Tuning a minibinder against a Helicobacter acyltransferase

The target is an acyltransferase from Helicobacter, and the sequence used here may be just one domain of it.

Target sequence: MQKFEAENGNVIYGDLQCKDSKIEFMGKNNILFLSEKANLRNAQITFVGSNALVFIGKSCFRGRILIFTNCVCYIGNALGQSASDMFLNITSESYCIIGDDCLFSWGVVLESSDHHPIFDFKTHQCLNTSKRNILIGDHIWVGQYAWVLKNTFLASGSILGAKGIATKTYYSNSANVGIPAKQTRKGIFWNGAVIKDSTKEEIKKLEQNHKDDFKFTYQKDSFL

The binder is a helical miniprotein of 63 residues.

Starting sequence: MDEEARAYFERLREEASDDEKEEISKLEGKSDEEKIEIVAEASEEEQERISRALWIVIALSRL

Co-folded model of the target and the binder:
Amino acid sequence: MQKFEAENGNVIYGDLQCKDSKIEFMGKNNILFLSEKANLRNAQITFVGSNALVFIGKSCFRGRILIFTNCVCYIGNALGQSASDMFLNITSESYCIIGDDCLFSWGVVLESSDHHPIFDFKTHQCLNTSKRNILIGDHIWVGQYAWVLKNTFLASGSILGAKGIATKTYYSNSANVGIPAKQTRKGIFWNGAVIKDSTKEEIKKLEQNHKDDFKFTYQKDSFL
Amino acid sequence: MDEEARAYFERLREEASDDEKEEISKLEGKSDEEKIEIVAEASEEEQERISRALWIVIALSRL
Repeated sequence: MQKFEAENGNVIYGDLQCKDSKIEFMGKNNILFLSEKANLRNAQITFVGSNALVFIGKSCFRGRILIFTNCVCYIGNALGQSASDMFLNITSESYCIIGDDCLFSWGVVLESSDHHPIFDFKTHQCLNTSKRNILIGDHIWVGQYAWVLKNTFLASGSILGAKGIATKTYYSNSANVGIPAKQTRKGIFWNGAVIKDSTKEEIKKLEQNHKDDFKFTYQKDSFL
Repeated sequence: MDEEARAYFERLREEASDDEKEEISKLEGKSDEEKIEIVAEASEEEQERISRALWIVIALSRL
């Protein structure tokens, strides 16, 4: 695997395949890792801080990543996106970690922390340095214009509905909607097939072709 | 979040194959640069498994 050394100790690992994309290092000692067959299209990745890691699996990433000092962004394999307008804002020494086979619709925003401190007036204690981070499992469907906020775990196989705002832990194989998002269904799974004219035979084929999705997401729910 | 997410990733670690568990063990306790170099040195055939081990290790180290 190739290693490209940039100024100020910044490093890119992998074969950089870019189209209409920009990687900017404003800080030092940052790492961008592009897995084999990973690529960037209409992407902007800006390392605003230092000592940050962006890891991209076997995926085509489109959109914008802003990442600050001591933060981690991990994007797994087989990423699906409906547009190039996804925005990941990763701040305050937090992480945003996304598994495999996720689907993000247009206008999705991930905010891993508040970025700015809130202090108790009397004690001067910072109230929001904990409960940061975003954790997204495998095979997650995030609807258009939804936001994922700090302290959120979307467990594998779950759905965040359009314009939903996720703020907490959401169980595997559930559908979650609203502001703040709340569970409306459980014991479900999804796939990328076009609904409407599906026959029983087509549905059976979908179930067979997504055996691993069903196994992975359904069996994992027992821990949540 | 932390208790539920930790339980989820601990289950992933427990259910991993013996080979995957060995990769997780090699990655735990290392710096980010060291972890990434381990993944970078993997053969094409094994990179996906080692990358999944990294995903688990990164998650558990932060929970």

The site spreads across target strands bearing aromatic and aliphatic side chains, including Y13, F33, F55, Y74, I97, L135 and F153. Nearby loops carry charged residues such as E36, K37 and D100. At the start, binder I58, in helix 4, rests against target I97.

All structures and outcomes here are computed predictions, untested by experiment. Each design makes one or two swaps in the best sequence so far, called the reference.

Design 1. The S25A+W55Y variant is predicted to be a far stronger binder than the starting sequence. Binder position 25, in helix 2, makes no lasting target contact in either form. In helix 4, W55 only grazes target I97, whereas Y55 nestles against Y74, I97, I98 and G99 and hydrogen bonds to the I136 backbone. The binder shifts, its E44 forming a salt bridge with target K37 and its L63 reaching target L135. A smaller ring with a polar tip probably fits this spot better, though neither swap is tested alone. Both carry forward in the new reference.

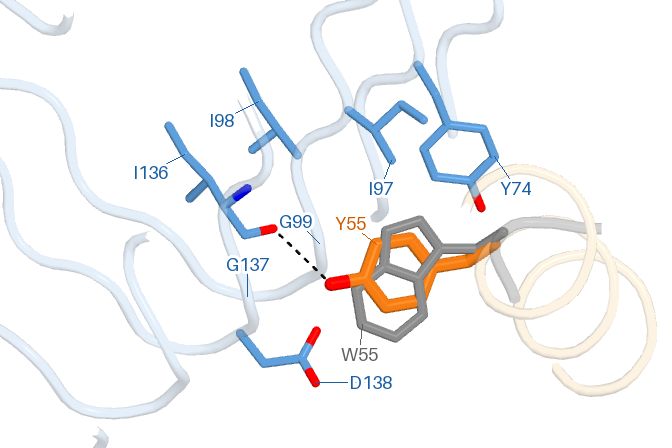
W55Y beside target Y74, I97, G99 and I136, with the old side chain in gray, the new one in orange and target residues in blue. Only one of the repeated predictions is pictured each time, with dashes for its possible hydrogen bonds; the text counts only contacts that most of the models share.

Design 2. Y55I versus the reference: far weaker predicted binding. Isoleucine lies against target Y95 and I97 in a different binding pose, without the tyrosine's contacts to Y74, I98 and G99 or its bond to I136. Being hydrophobic is apparently not enough here. The ring, the hydroxyl or both seem to matter.

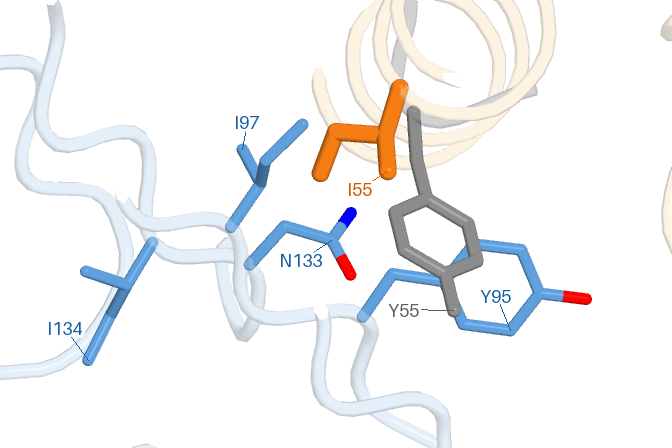
Y55I near target Y95 and I97, with the old binder overlaid on the new pose.

Design 3. With Y8L+V39L, the computed affinity falls sharply. In the reference, Y8 in helix 1 leans on target F153 and hydrogen bonds to S156, while V39 in helix 3 meets target F33. Now the binder shifts and the partners trade places, with L8 on F33 and L39 on F153. Binder I36 also loses target F55, and binder Y55 loses G99. Y8 may help hold the helices in register, but either swap could be responsible.

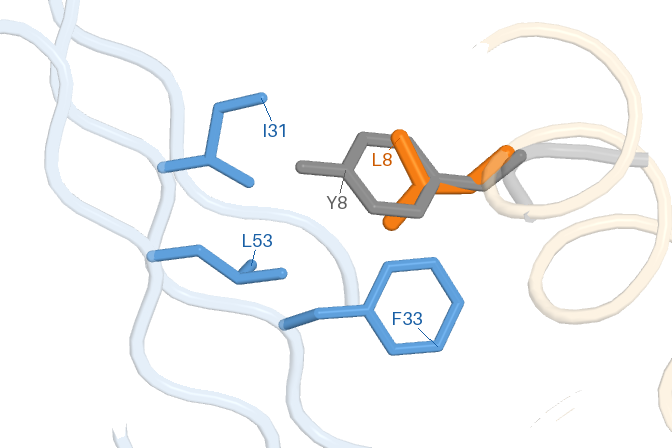
Y8L near target I31, F33 and L53, with the old binder superimposed on the new pose.

Design 4. Following L54A+A59V, the binder is expected to hold the target much less tightly. Both swaps are in helix 4. L54 sits against target F55 and Y74, while the short alanine keeps no regular contact. A59 only brushes target I97 and L135, and its valine replacement lands on Y74 as the binder docks differently. Removing leucine from an aromatic patch is a plausible cost, although added bulk at 59 may contribute.

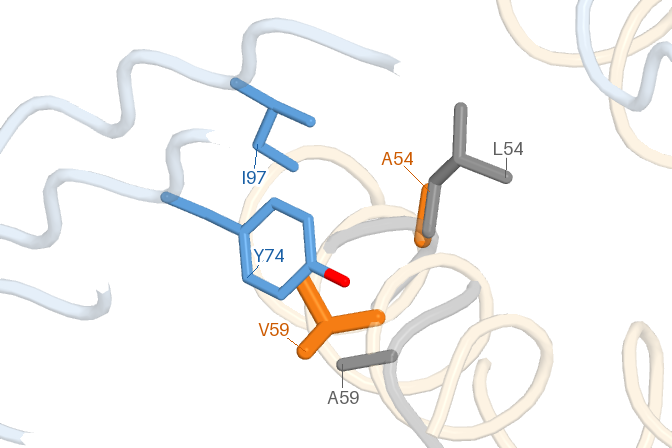
L54A+A59V with target Y74 and I97, the old binder laid over the new pose.

Design 5. The D2V+I36S variant is modelled as a far weaker binder than the reference. In helix 3, I36 fills a hydrophobic patch made of target Y13, F33, L53 and F55. Serine ends up elsewhere in a changed pose, touching target F153 and hydrogen bonding to the T217 backbone. Position 2, in helix 1, goes from no lasting contact to skimming target S35. The likelier culprit is serine, which is small and polar for such an oily patch, but the pair cannot be separated.

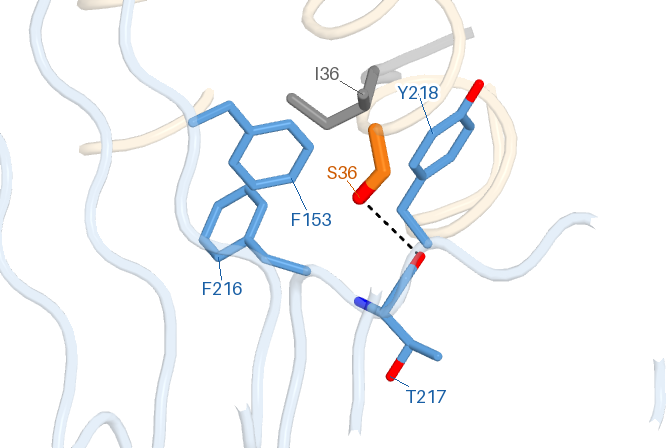
I36S near target F153 and T217, with the old binder overlaid on the new pose.

Design 6. D32N versus the reference: stronger predicted binding. This helix 3 residue touches target L53 both before and after. Elsewhere, binder I36 gains target I31, S51 gains F55 and I58 gains V72, while binder E37 gives up its packing and hydrogen bond with target Y13. A neutral amide is probably easier to bury beside leucine than a charged carboxylate, which may let the neighboring surfaces settle together. D32N is kept, making the reference S25A+D32N+W55Y.

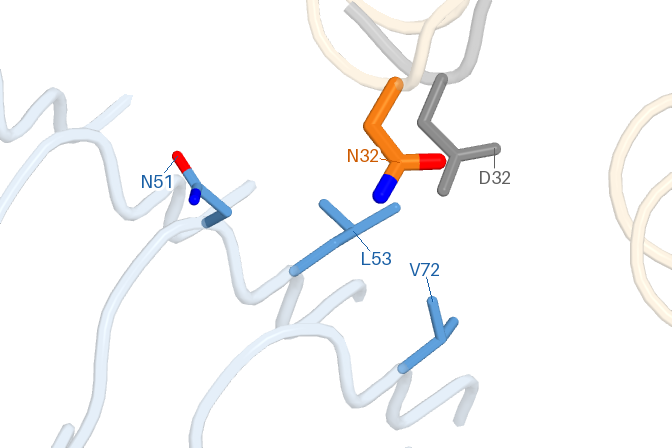
D32N beside target N51, L53 and V72.

Design 7. With I36S+Y55F, the predicted affinity drops steeply. The binder takes another pose, and position 36 leaves its hydrophobic patch for target F153. F55 on the binder still finds target Y74 and I97, along with V72 and Y95, but has no hydroxyl to offer the I136 backbone. Since I36S also appears in design 5, it looks increasingly suspect, and the value of the hydroxyl alone stays unknown.

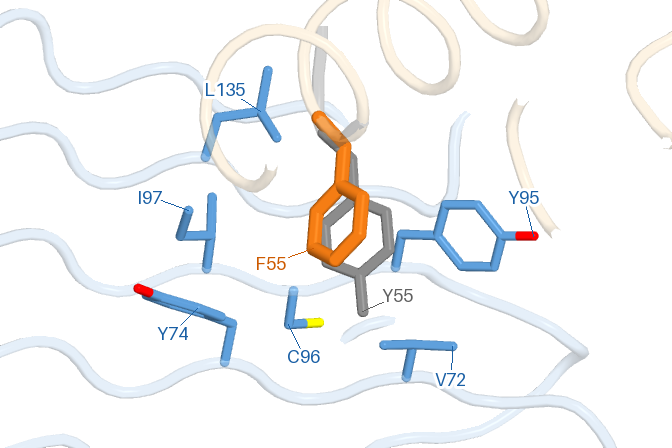
Y55F among target V72, Y74, Y95 and I97, with the old binder superimposed on the new pose.

Design 8. Following E37D+E48K, the binder is expected to bind about as tightly as the reference. In helix 3, D37 turns a glancing contact with target Y13 into a hydrogen bond. In helix 4, E48 skims target K58 and N77, and K48 skims only N77, so the charge reversal may be too peripheral to matter. Binder Q47 loses its contact with target S35 and its bond to the E36 backbone. Neither swap is kept.

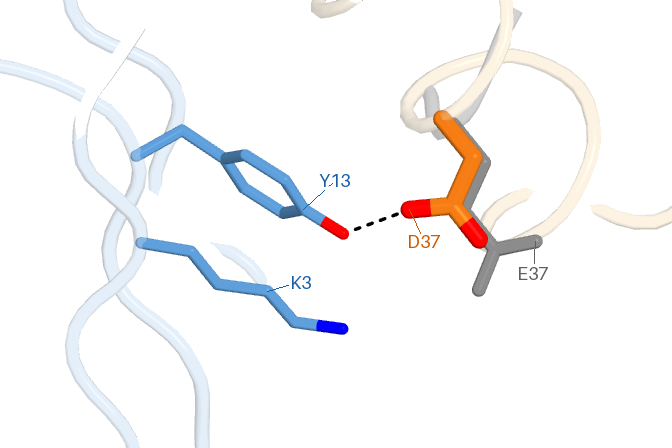
E37D with target K3 and Y13.

Design 9. The L63F variant is essentially no different from the reference in predicted binding. The binder's last residue sits in a loop and rests on target L135 as either leucine or phenylalanine. The larger ring finds no new partner, suggesting that either hydrophobic side chain will do. L63 stays.

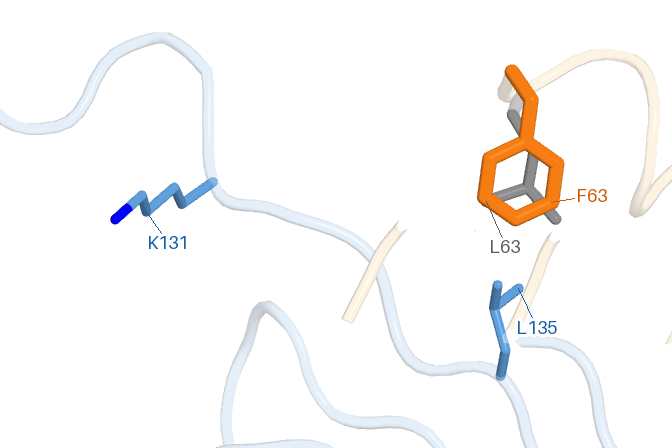
L63F near target K131 and L135.

Design 10. E44A versus the reference: about equivalent in computed binding. E44, in helix 4, makes a salt bridge with target K37 but also presses against the like-charged E36. Alanine loses the bridge and hardly reaches E36. Attraction and repulsion may roughly cancel here, or both may simply be weak. The reference is unchanged.

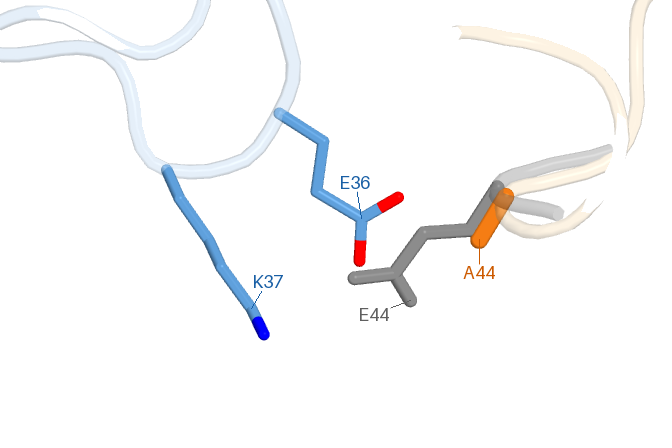
E44A beside target E36 and K37.

Design 11. With R62D, the modelled affinity stays about where it was. In helix 4, R62 lies on target Y95 and hydrogen bonds to N133 and the E93 backbone. Aspartate keeps Y95 and N133, and exchanges the E93 bond for a salt bridge with target K131. Some contacts lapse elsewhere, including binder M1 with target L135. This polar corner seems to offer partners for either charge, and the swap is not adopted.

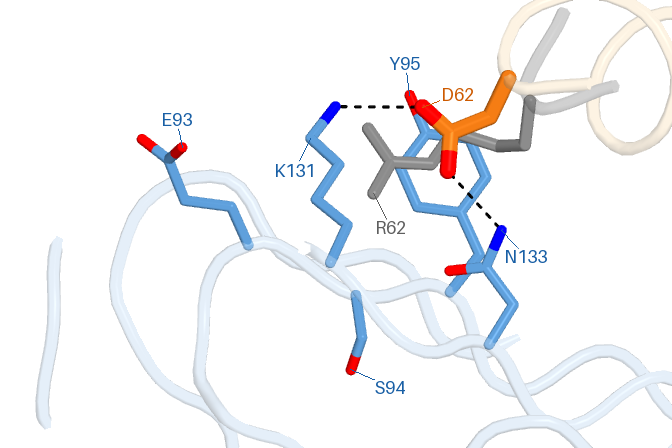
R62D among target E93, Y95, K131 and N133.

Design 12. Following Q47K+A59L, the binder is predicted to bind much less tightly. In helix 4, Q47 rests against target S35 and E36 and hydrogen bonds to the E36 backbone, whereas lysine only brushes the target's M1. Leucine at 59, despite its size, just grazes target I97 and L135. The binder slides, parting its own M1 from target L135 and its E4 from T169. As in design 4, a larger residue at 59 accompanies a moved pose, so crowding is possible, but the lysine could also be to blame.

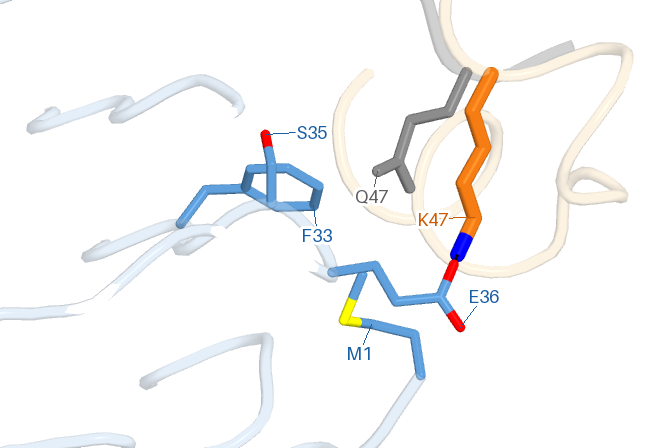
Q47K with target M1, F33, S35 and E36.

Design 13. The Y8K+Q47N variant is computed to be a far weaker binder than the reference. K8 still touches target F153 but lacks the tyrosine's ring and its hydrogen bond to S156. N47, a carbon shorter than glutamine, no longer holds on to the target. Binder M1 also loses target N151, E4 loses T169, and E44 loses its bridge to K37. Design 8 sheds Q47 contacts with little effect, which points tentatively to the loss of Y8.

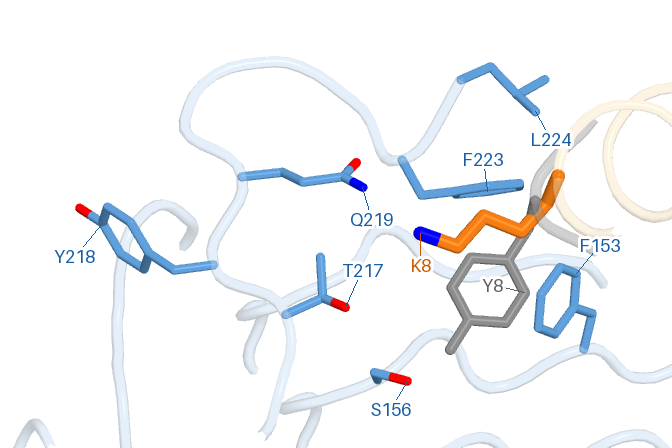
Y8K near target F153, S156 and Y218.

Design 14. E48H versus the reference: roughly equal predicted binding. Glutamate skims target K58 and N77, and histidine skims N77 and D100. Binder Y8 gains packing against target S156, while I36 loses F55 and Q47 loses S35 and its bond to E36. None of the side chains tried at 48 engages firmly, which probably explains the tolerance. E48 is retained.

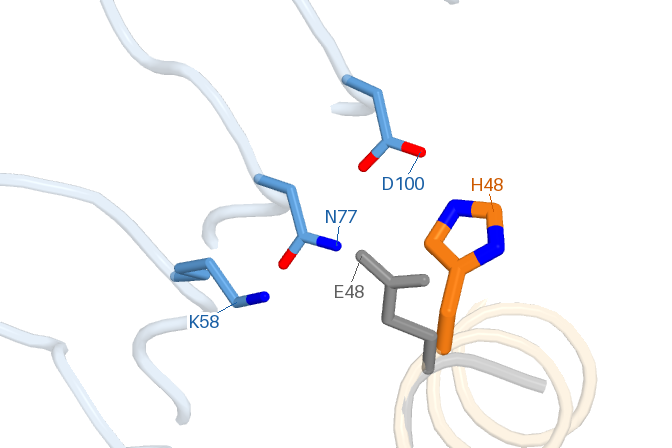
E48H with target K58, N77 and D100.

Design 15. With V39Y, the expected affinity falls a long way. Valine sits against target F33, but tyrosine turns up at target L135 in a different docking arrangement. This lone swap shows that position 39 is sensitive. A likely reading is that the space beside F33 suits a compact side chain and cannot take a large ring without displacing the binder.

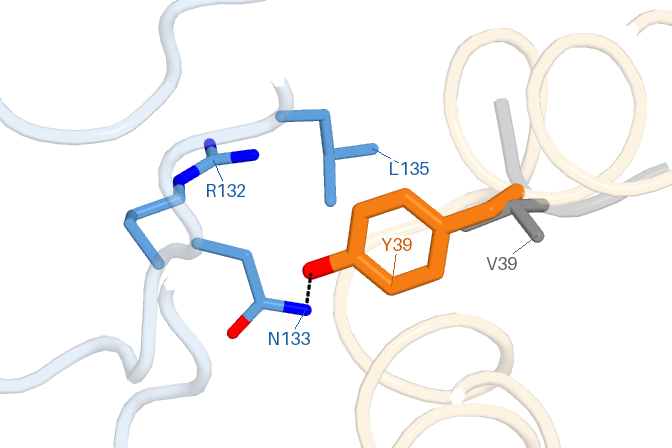
V39Y near target R132, N133 and L135, with the old binder laid over the new pose.

Design 16. Following D2Y+R62E, the binder is predicted to hold on about as tightly as the reference. Where D2 has no lasting contact, Y2 lies against target K131 and N133 and hydrogen bonds to N133, including its backbone. E62 keeps target Y95 but drops the arginine's bonds to E93 and N133. Gains and losses may offset each other, or this region may contribute little. Neither swap carries forward.

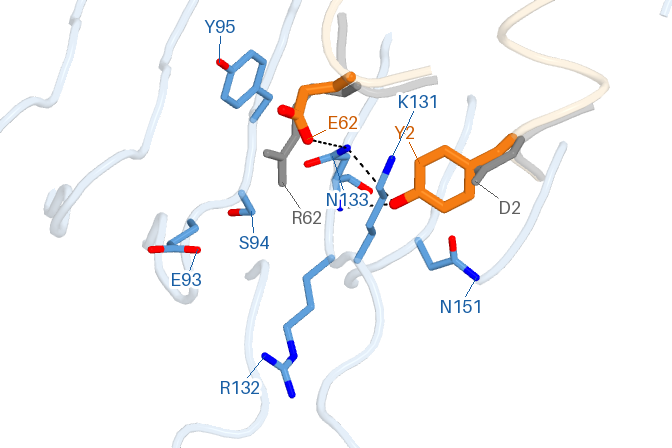
D2Y+R62E among target E93, Y95, K131 and N133.

Design 17. The S51F variant is much the same as the reference in modelled binding. In helix 4, serine touches target F55 while its backbone hydrogen bonds to Y74. Phenylalanine keeps both and adds target F33, S35, G57 and K58. Meanwhile, binder I36 loses target F55, E44 loses packing with E36, and Q47 trades S35 for K58. The ring may be gaining surface at its neighbors' expense, and S51 stays.

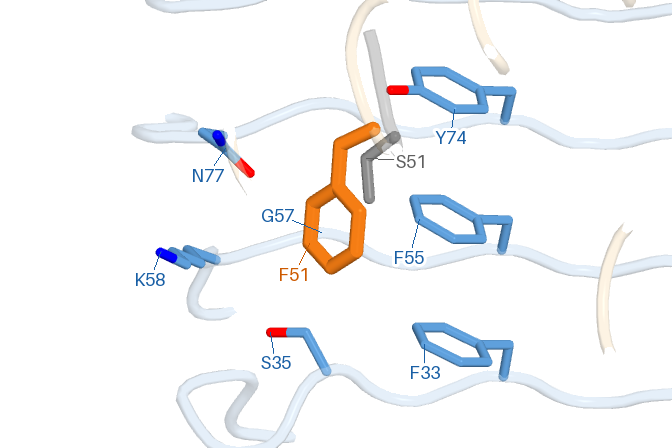
S51F among target F33, S35, F55, K58 and Y74.

Design 18. E37L versus the reference: far weaker predicted binding. Glutamate only grazes target Y13, while leucine settles against it, so the contacts do not explain the result. Aspartate is tolerated here in design 8, which hints that this helix 3 position prefers an acidic or polar residue.

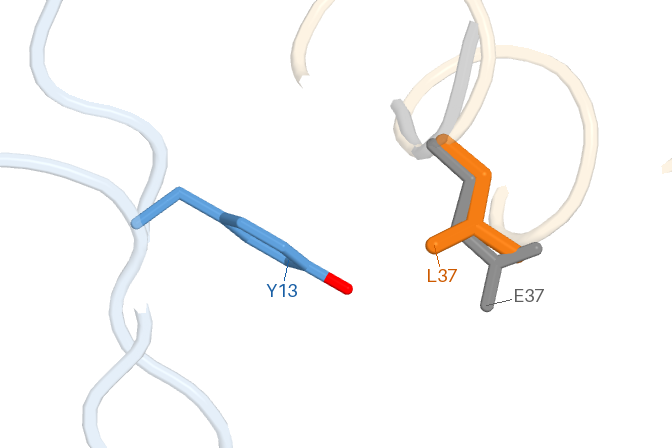
E37L beside target Y13.

The best overall is design 6, carrying S25A+D32N+W55Y. It is predicted to bind far better than the starting sequence, and its interface is modelled with confidence.

Final sequence: MDEEARAYFERLREEASDDEKEEIAKLEGKSNEEKIEIVAEASEEEQERISRALYIVIALSRL

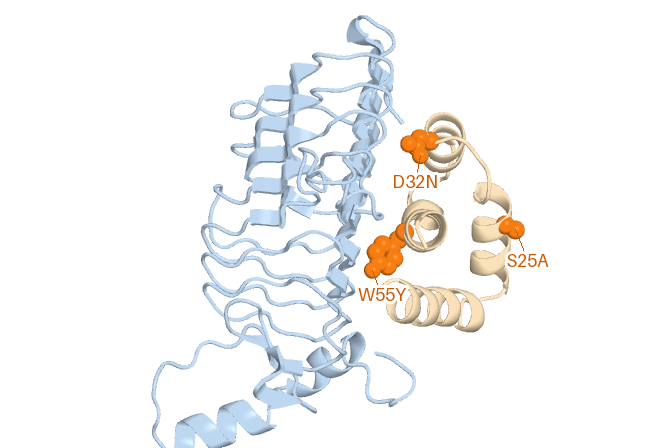
The whole final complex, with the target in pale blue, the binder in pale orange and the side chains changed by S25A+D32N+W55Y as orange spheres.

So what does this target want? The predictions favor a binder that covers the hydrophobic strands with well-sized side chains. The clearest preferences are tyrosine at binder position 55, lying on target Y74 and I97 and bonding to the I136 backbone, neutral asparagine at 32 beside target L53, and compact valine at 39 against target F33. Paired swaps suggest, less firmly, keeping isoleucine at 36 and leucine at 54 on the aromatic patches, tyrosine at 8 by target F153 and S156, glutamine at 47 and a small residue at 59.

The predictions are more forgiving at binder positions 44, 48, 51, 62 and 63, where new charges or extra contacts bring no clear gain. They argue against isoleucine at 55, a negative charge at 32, a large ring at 39, leucine at 37 and probably a small polar residue at 36. Once the hydrophobic face is seated, they favor leaving it in place, since every later design that moves the pose has much weaker predicted binding.